Interviewer: The target is a minor capsid protein: MDLYARVADHLRTLGLSTPRLTSEDRQIIQEDNPPQDNDRDVAIQGIATGQAQQDLARNRAMSPLIQVTVKNTNQAQAMDDAWRIADSFDKLPRKEKDEWVTLQSSDGSFVFENSEVYTQPRNLGKQEHDAYLYVLTIRLNITK

The starting design is a 63-residue minibinder: SSLAFFGRNVNKILNVMDDLVDKGLAKTPEEVVLKALAQLGIKDTPETRRIMGNLAKLVLRNQ

The predicted pose of the binder on its target:
């Protein structure tokens, strides 16, 4: 299921101030580029332990959660990126500039139905290397 | 029934529905679904109607 790769693709379209995007999910190709700035990164990971097994046992419809973490040494950029991500995923699919914005599987392994912000961006404060951390979660409603 | 077509073609389906509504050829979610299923050659089953119904409602709300 290429769901998290399509999430990463969408994040890459947002014009974020944070220069790097990573994923902890094995289904998403890690971003690779020369000189990496590990104190300025957007990371995505699935939150689907016990809950994902219950959803699989019930039916084809699923509501996986993803956690998005924004880390940046510039706090205003971290906050703006986090809220831009939240706003962009709230109520997809959405028509923008005569074009539909949605998630679309490349191999047909899932049908994206809609998404919503599950937990709004939270400021987790200053971390190591003077980086500020914001976290949010997004619910993705899919059929597989 | 296979969902692979829907997964690969969500954008195409939304565009077909959008065109139907823009041209005044469909005005209700049911009309949008029935005409889009026919235009796309998709078999009419309870599953395909449910997925198409959800998409049709989104298209009509974004008008």
């Amino acid at each position: 299921m290429d769901l998290y790769a399509r999430v990463a693709d969408h994040l890459r379209t947002l014009g974020l101030s944070t220069p790097r995007l990573t994923s902890e999910d094995r289904q998403i190709i890690q971003e690779d580029n020369p000189p990496q700035d590990n104190d300025r990164d957007v990371a995505i990971q699935g939150i689907a332990t016990g809950q994902a097994q219950q959803d699989l046992a019930r039916n084809r419809a699923m509501s996986p959660l993803i956690q998005v973490t924004v880390k940046n040494t510039n706090q205003a950029q971290a906050m703006d990126d986090a809220w831009r991500i939240a706003d962009s995923f709230d109520k997809l699919p959405r028509k923008e500039k005569d074009e539909w914005v949605t998630l679309q599987s490349s191999d047909g392994s899932f049908v994206f139905e809609n998404s919503e912000v599950y937990t709004q961006p939270r400021n987790l404060g200053k971390q190591e290397h003077d980086a500020y951390l914001y976290v949010l979660t997004i619910r993705l409603n899919i059929t597989k | 029934s296979s969902l692979a077509f829907f997964g690969r073609n969500v954008n195409k389906i939304l565009n077909v529905m959008d065109d139907l509504v823009d041209k005044g050829l469909a005005k209700t979610p049911e009309e949008v679904v029935l005409k889009a299923l026919a235009q796309l050659g998709i078999k009419d089953t309870p599953e395909t109607r449910r997925i198409m119904g959800n998409l049709a409602k989104l298209v009509l709300r974004n008008q």

How does it sit?

Designer: Every structure and binding effect here is computed, not measured. The binder's first helix runs along the target's loop around Q104 and reaches strand residues K95, W100 and V111. Its third helix meets the target's P93, W100, E113 and T143.

Interviewer: Binder L14 rests against target P93, W100 and T102. Does L14F make binding less effective?

Designer: No, it is predicted to be about equally effective. The ring keeps the target's P93 and W100 but leaves T102, so extra bulk seems to buy nothing. The start remains the parent, the design to beat.

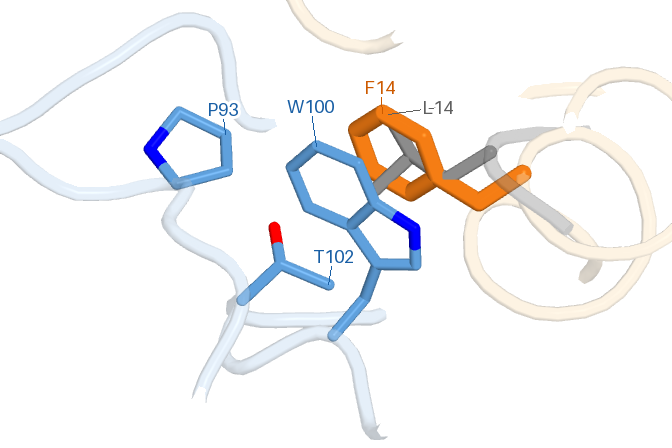
L14F, with the old side chain gray, the new one orange, and target P93, W100 and T102 blue. The close-ups each come from a single predicted structure, whose polar contacts are dashed; the text goes by what most predictions agree on, which may be fewer bonds.

Interviewer: Binder D18 forms a salt bridge with target K95. Suppose I claim D18I binds better. Do you agree?

Designer: I disagree; predicted binding is far worse. No reliable pose emerges, plausibly because isoleucine cannot pair with the lysine's charge.

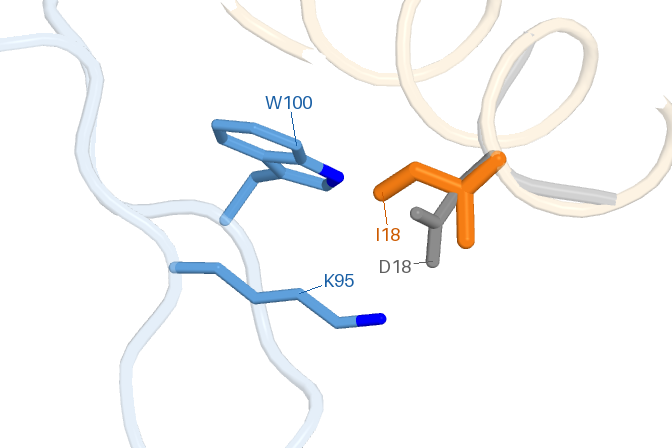
D18I, shown with target K95 and W100.

Interviewer: Binder L3 touches target V111, T143 and K144. Does L3V compromise recognition?

Designer: No, modelled recognition is essentially unaffected. Valine keeps the target's K144 and trades the others for N59 and F110, suggesting an adaptable spot. Leucine stays.

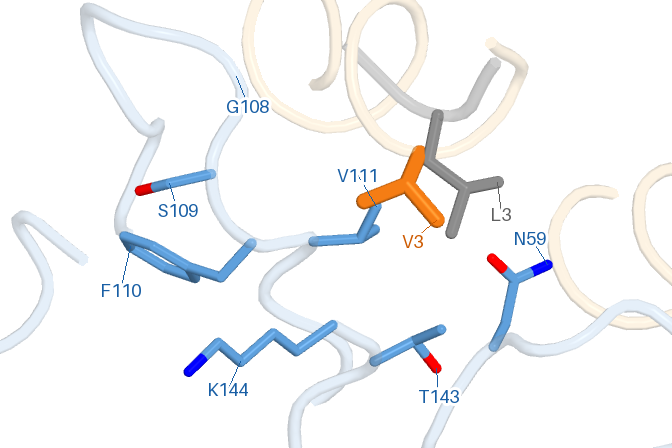
L3V, with target N59, G108, S109, F110, V111, T143 and K144.

Interviewer: Binder N11 hydrogen-bonds to the backbone of target W100, and through its own backbone to Q104. Does N11R reduce binding?

Designer: No, it greatly increases predicted binding, and this becomes the parent. Arginine keeps both bonds, adds one to the target's T102 backbone, and lies against T102 and Q104. Binder V10 also settles against Q104. The longer side chain probably fits this loop better.

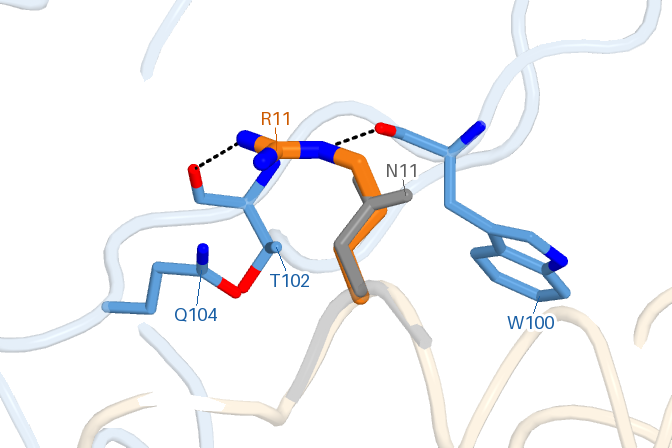
N11R, with target W100, T102 and Q104.

Interviewer: With that arginine spanning target W100, T102 and Q104, does R11Q make the binder less effective?

Designer: No, it is expected to bind about as well. Glutamine keeps the bonds to target W100 and Q104 without arginine's extra contacts, so neither those nor the charge seems essential. Reaching farther than asparagine may be what matters. R11 stays.

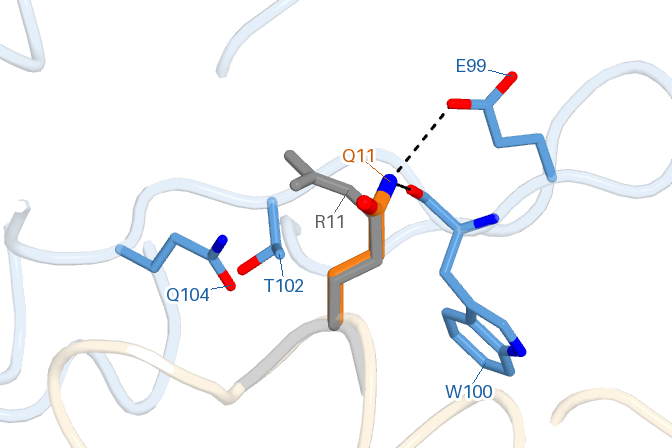
R11Q, with target E99, W100, T102 and Q104.

Interviewer: Binder G7 shares a backbone-to-backbone hydrogen bond with target S105. My claim is that G7L beats the parent. Agree or disagree?

Designer: Disagree; computed binding is far worse. The design finds no dependable placement. Glycine probably lets the two backbones approach closely, leaving no room for a leucine side chain.

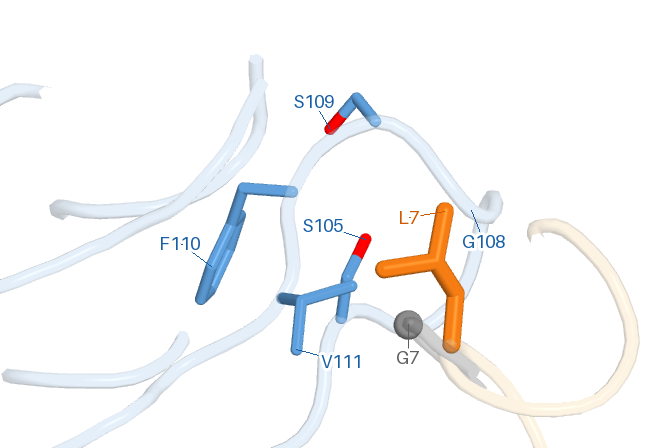
G7L, with target S105, G108, S109, F110 and V111.

Interviewer: In the third helix, binder V59 leans on target W100. Does V59I compromise recognition?

Designer: No, predicted recognition is about the same. Isoleucine offers the tryptophan a similar branched, nonpolar surface, though binder N62 loses its contact with that residue. Valine stays.

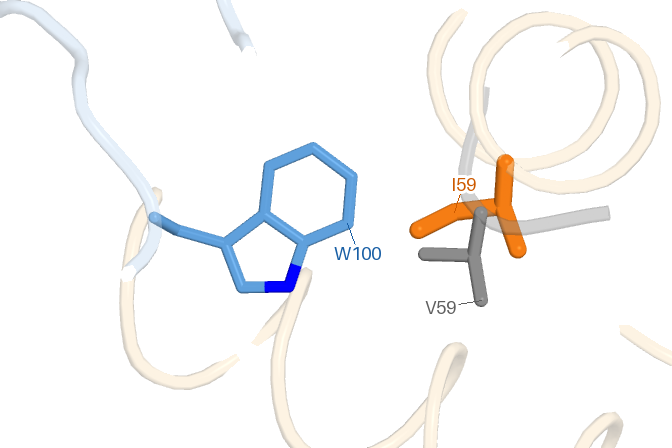
V59I, with target W100.

Interviewer: Binder N54 hydrogen-bonds to target E113. Does N54R reduce binding?

Designer: No, computed binding holds. Arginine forms a salt bridge with that glutamate, while binder R50 loses its hydrogen bond to target T143. Gain and loss may cancel, and the parent keeps N54.

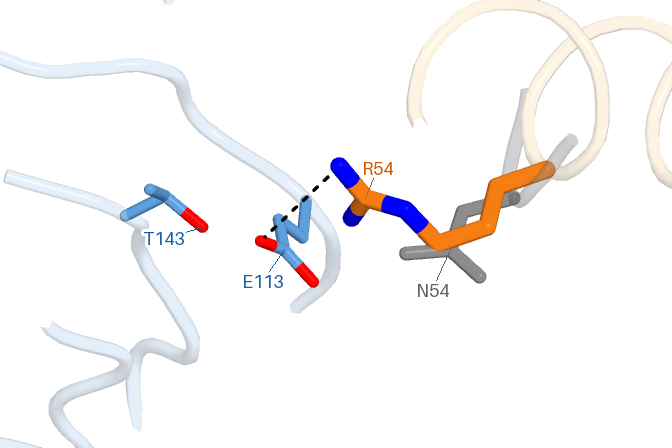
N54R, with target E113 and T143.

Interviewer: Binder R8 lies against target S106 and D107, with a backbone hydrogen bond to Q104. Does R8A leave it less effective?

Designer: Yes, it is predicted to bind less effectively. The backbone bond survives, but alanine loses the other loop contacts, and binder V10 and R11 no longer rest on target T102. The long side chain may help seat this whole stretch of helix.

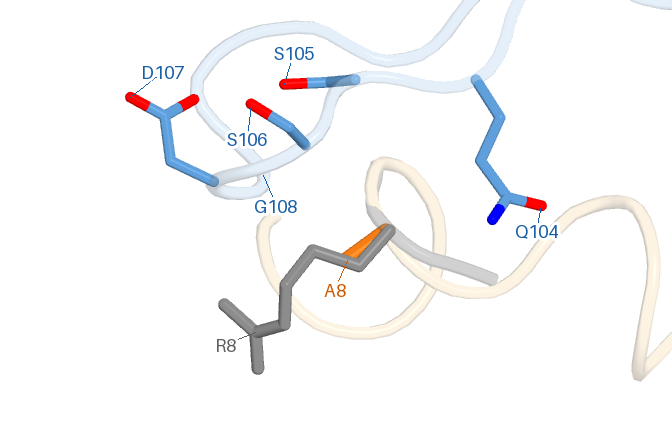
R8A, with target Q104, S105, S106, D107 and G108.

Interviewer: Binder L58 sits on target P93. Would you agree that L58A is a better binder than the parent?

Designer: I agree, modelled binding is better, so it is carried forward. Alanine still touches the proline, while binder N62 gains contact with target R94 and a hydrogen bond to the K95 backbone. Binder L14 also picks up target T102. A smaller side chain may let the helix settle closer.

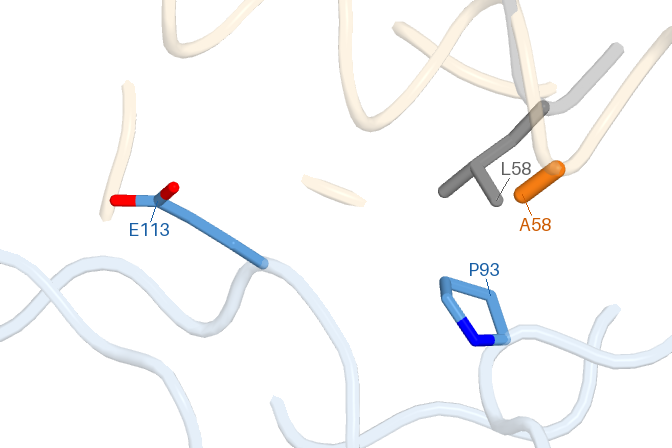
L58A, with target P93 and E113.

Interviewer: In this parent, binder R8 still meets target Q104, S106 and D107. Does R8M compromise recognition?

Designer: Yes, predicted recognition is severely compromised. Methionine only grazes target Q104, and binder L3 loses its contacts while binder I51 gains some, suggesting a shifted pose. Length alone seems insufficient; a positive charge near the target's acidic D107 may be needed.

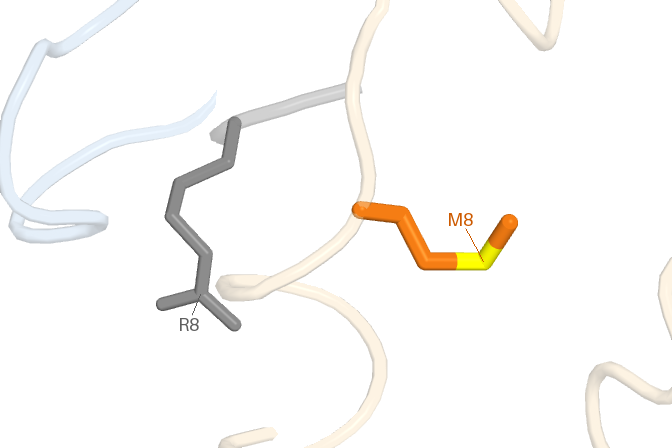
R8M, with the parent laid onto the new pose and no target residue close enough to draw.

Interviewer: Take that same arginine on the target's S106 and D107. Does R8K reduce binding?

Designer: No, predicted binding holds. Lysine preserves the bond to target Q104 and touches S106, D107 and G108. That fits a preference for a long, positive side chain. The parent keeps arginine.

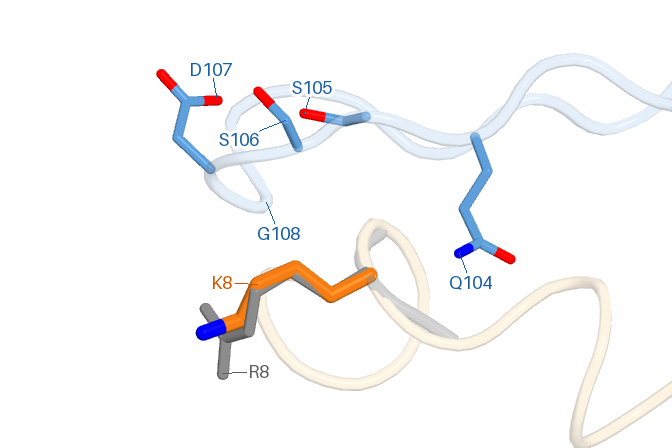
R8K, with target Q104, S105, S106, D107 and G108.

Interviewer: Binder I51 only brushes target V111, E113 and T143. Does I51R make binding less effective?

Designer: Yes, computed binding is weaker, even though arginine forms a salt bridge with target E113 and touches T143. Binder R50 loses its bond to that threonine, and binder E47 leaves target N59. The added arginine may disturb neighbours that are already well placed.

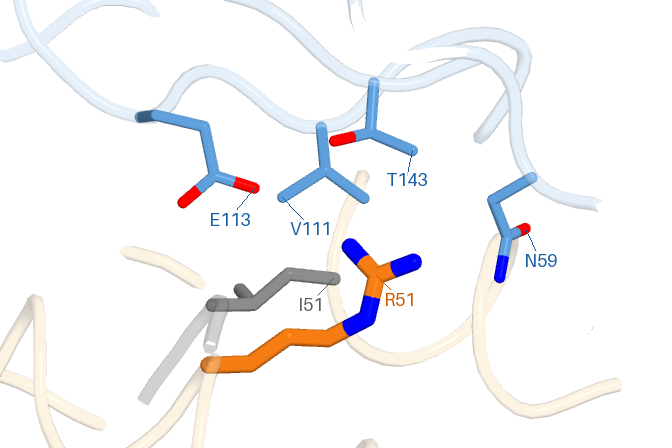
I51R, with target N59, V111, E113 and T143.

Interviewer: Binder R50 pairs with target E113 and hydrogen-bonds to T143. Say I claim R50K binds better.

Designer: I disagree; it is predicted to be about equal. Lysine keeps the salt bridge and drops the hydrogen bond, so charge seems the more important feature. R50 stays.

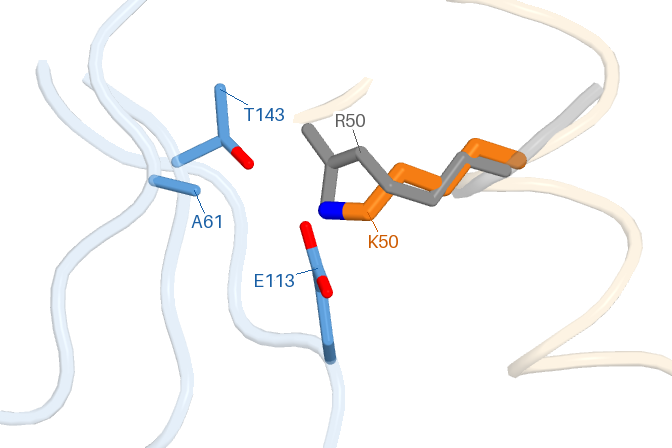
R50K, with target A61, E113 and T143.

Interviewer: Binder F6 presses against target V111. Does F6M compromise recognition?

Designer: No, modelled recognition improves, making this the parent. Methionine still meets that valine. Binder I51 now rests on target E113 and T143, and binder L55 on E113, although binder L3 leaves target K144. Replacing a rigid ring with a flexible chain may let the third helix fit more snugly.

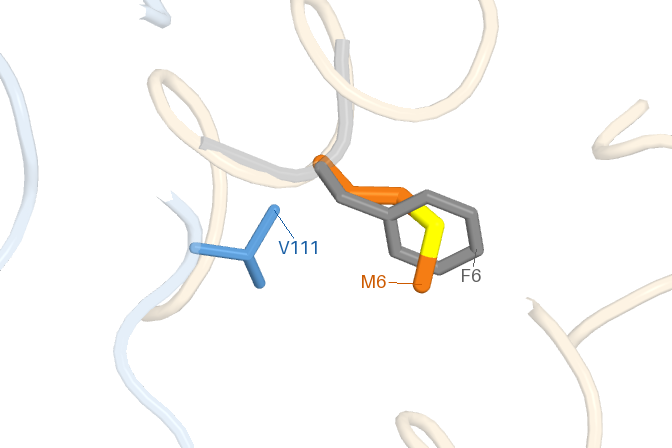
F6M, with target V111.

Interviewer: Binder E47 has a salt bridge to target R60. Does E47D reduce binding?

Designer: No, expected binding holds. The shorter aspartate loses the bridge and only skims target N59, and binder R50 loses its bridge to target E113. The contacts don't explain why this costs so little. E47 stays.

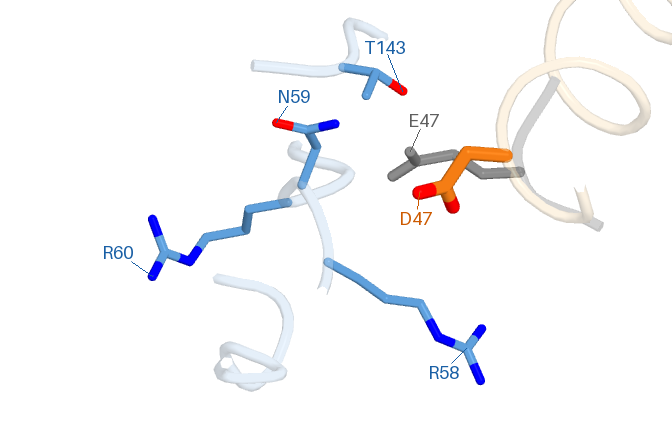
E47D, with target R58, N59, R60 and T143.

Interviewer: Binder R8 now touches target D107 and retains its backbone bond to Q104. With M6 present, is R8K less effective?

Designer: No, it is again predicted to be about as effective. Lysine keeps both contacts and adds target S106 and G108, consistent with either positive residue serving here. The parent is unchanged.

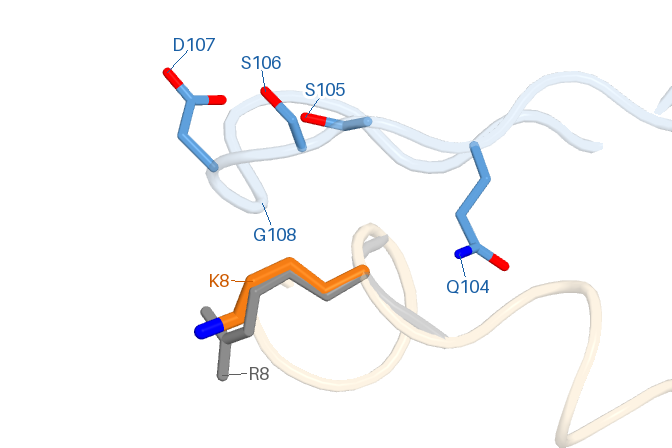
R8K, with target Q104, S105, S106, D107 and G108.

Interviewer: Binder G53, in the third helix, has no lasting contact with the target. Agree or disagree that G53A binds better?

Designer: Disagree; computed binding is about equal. Alanine makes no consistent contact either, and binder N62 slips off target R94. Alanine generally favors helices, but no benefit shows here, so glycine stays.

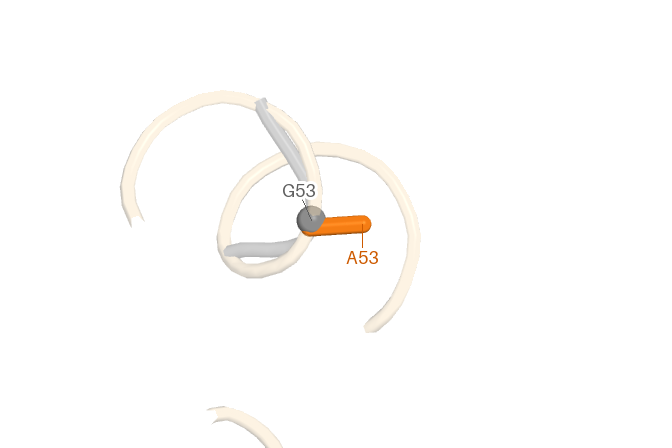
G53A, with no target residue close enough to draw.

Interviewer: Which design is best overall?

Designer: F6M+N11R+L58A, which has a confidently modelled interface and is predicted to bind far better than the start: SSLAFMGRNVRKILNVMDDLVDKGLAKTPEEVVLKALAQLGIKDTPETRRIMGNLAKAVLRNQ

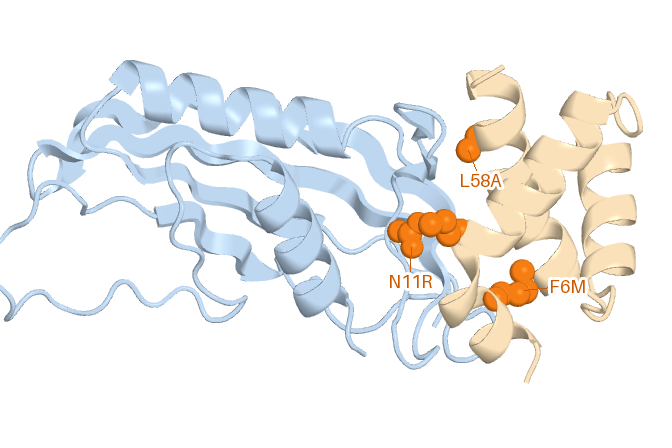
The whole final complex, with the target pale blue, the binder pale orange, and the F6M+N11R+L58A side chains as orange spheres.

Interviewer: What does this target want from a binder?

Designer: The predictions favor a first helix held close to the target's loop from T102 to D107. On the binder, that means glycine at 7, arginine or lysine at 8, and a long hydrogen-bonding residue, arginine or glutamine, at 11. They also favor methionine over phenylalanine at 6 against target V111, a hydrophobic residue at 14 against target P93 and W100, and aspartate at 18 facing target K95.

On the third helix, they favor a positive residue at 50 near target E113, a small alanine at 58 against target P93, and valine or isoleucine at 59 on target W100. They argue against bulk at 7, alanine or methionine at 8, a nonpolar replacement at 18, and arginine at 51, where a new salt bridge comes with weaker predicted binding.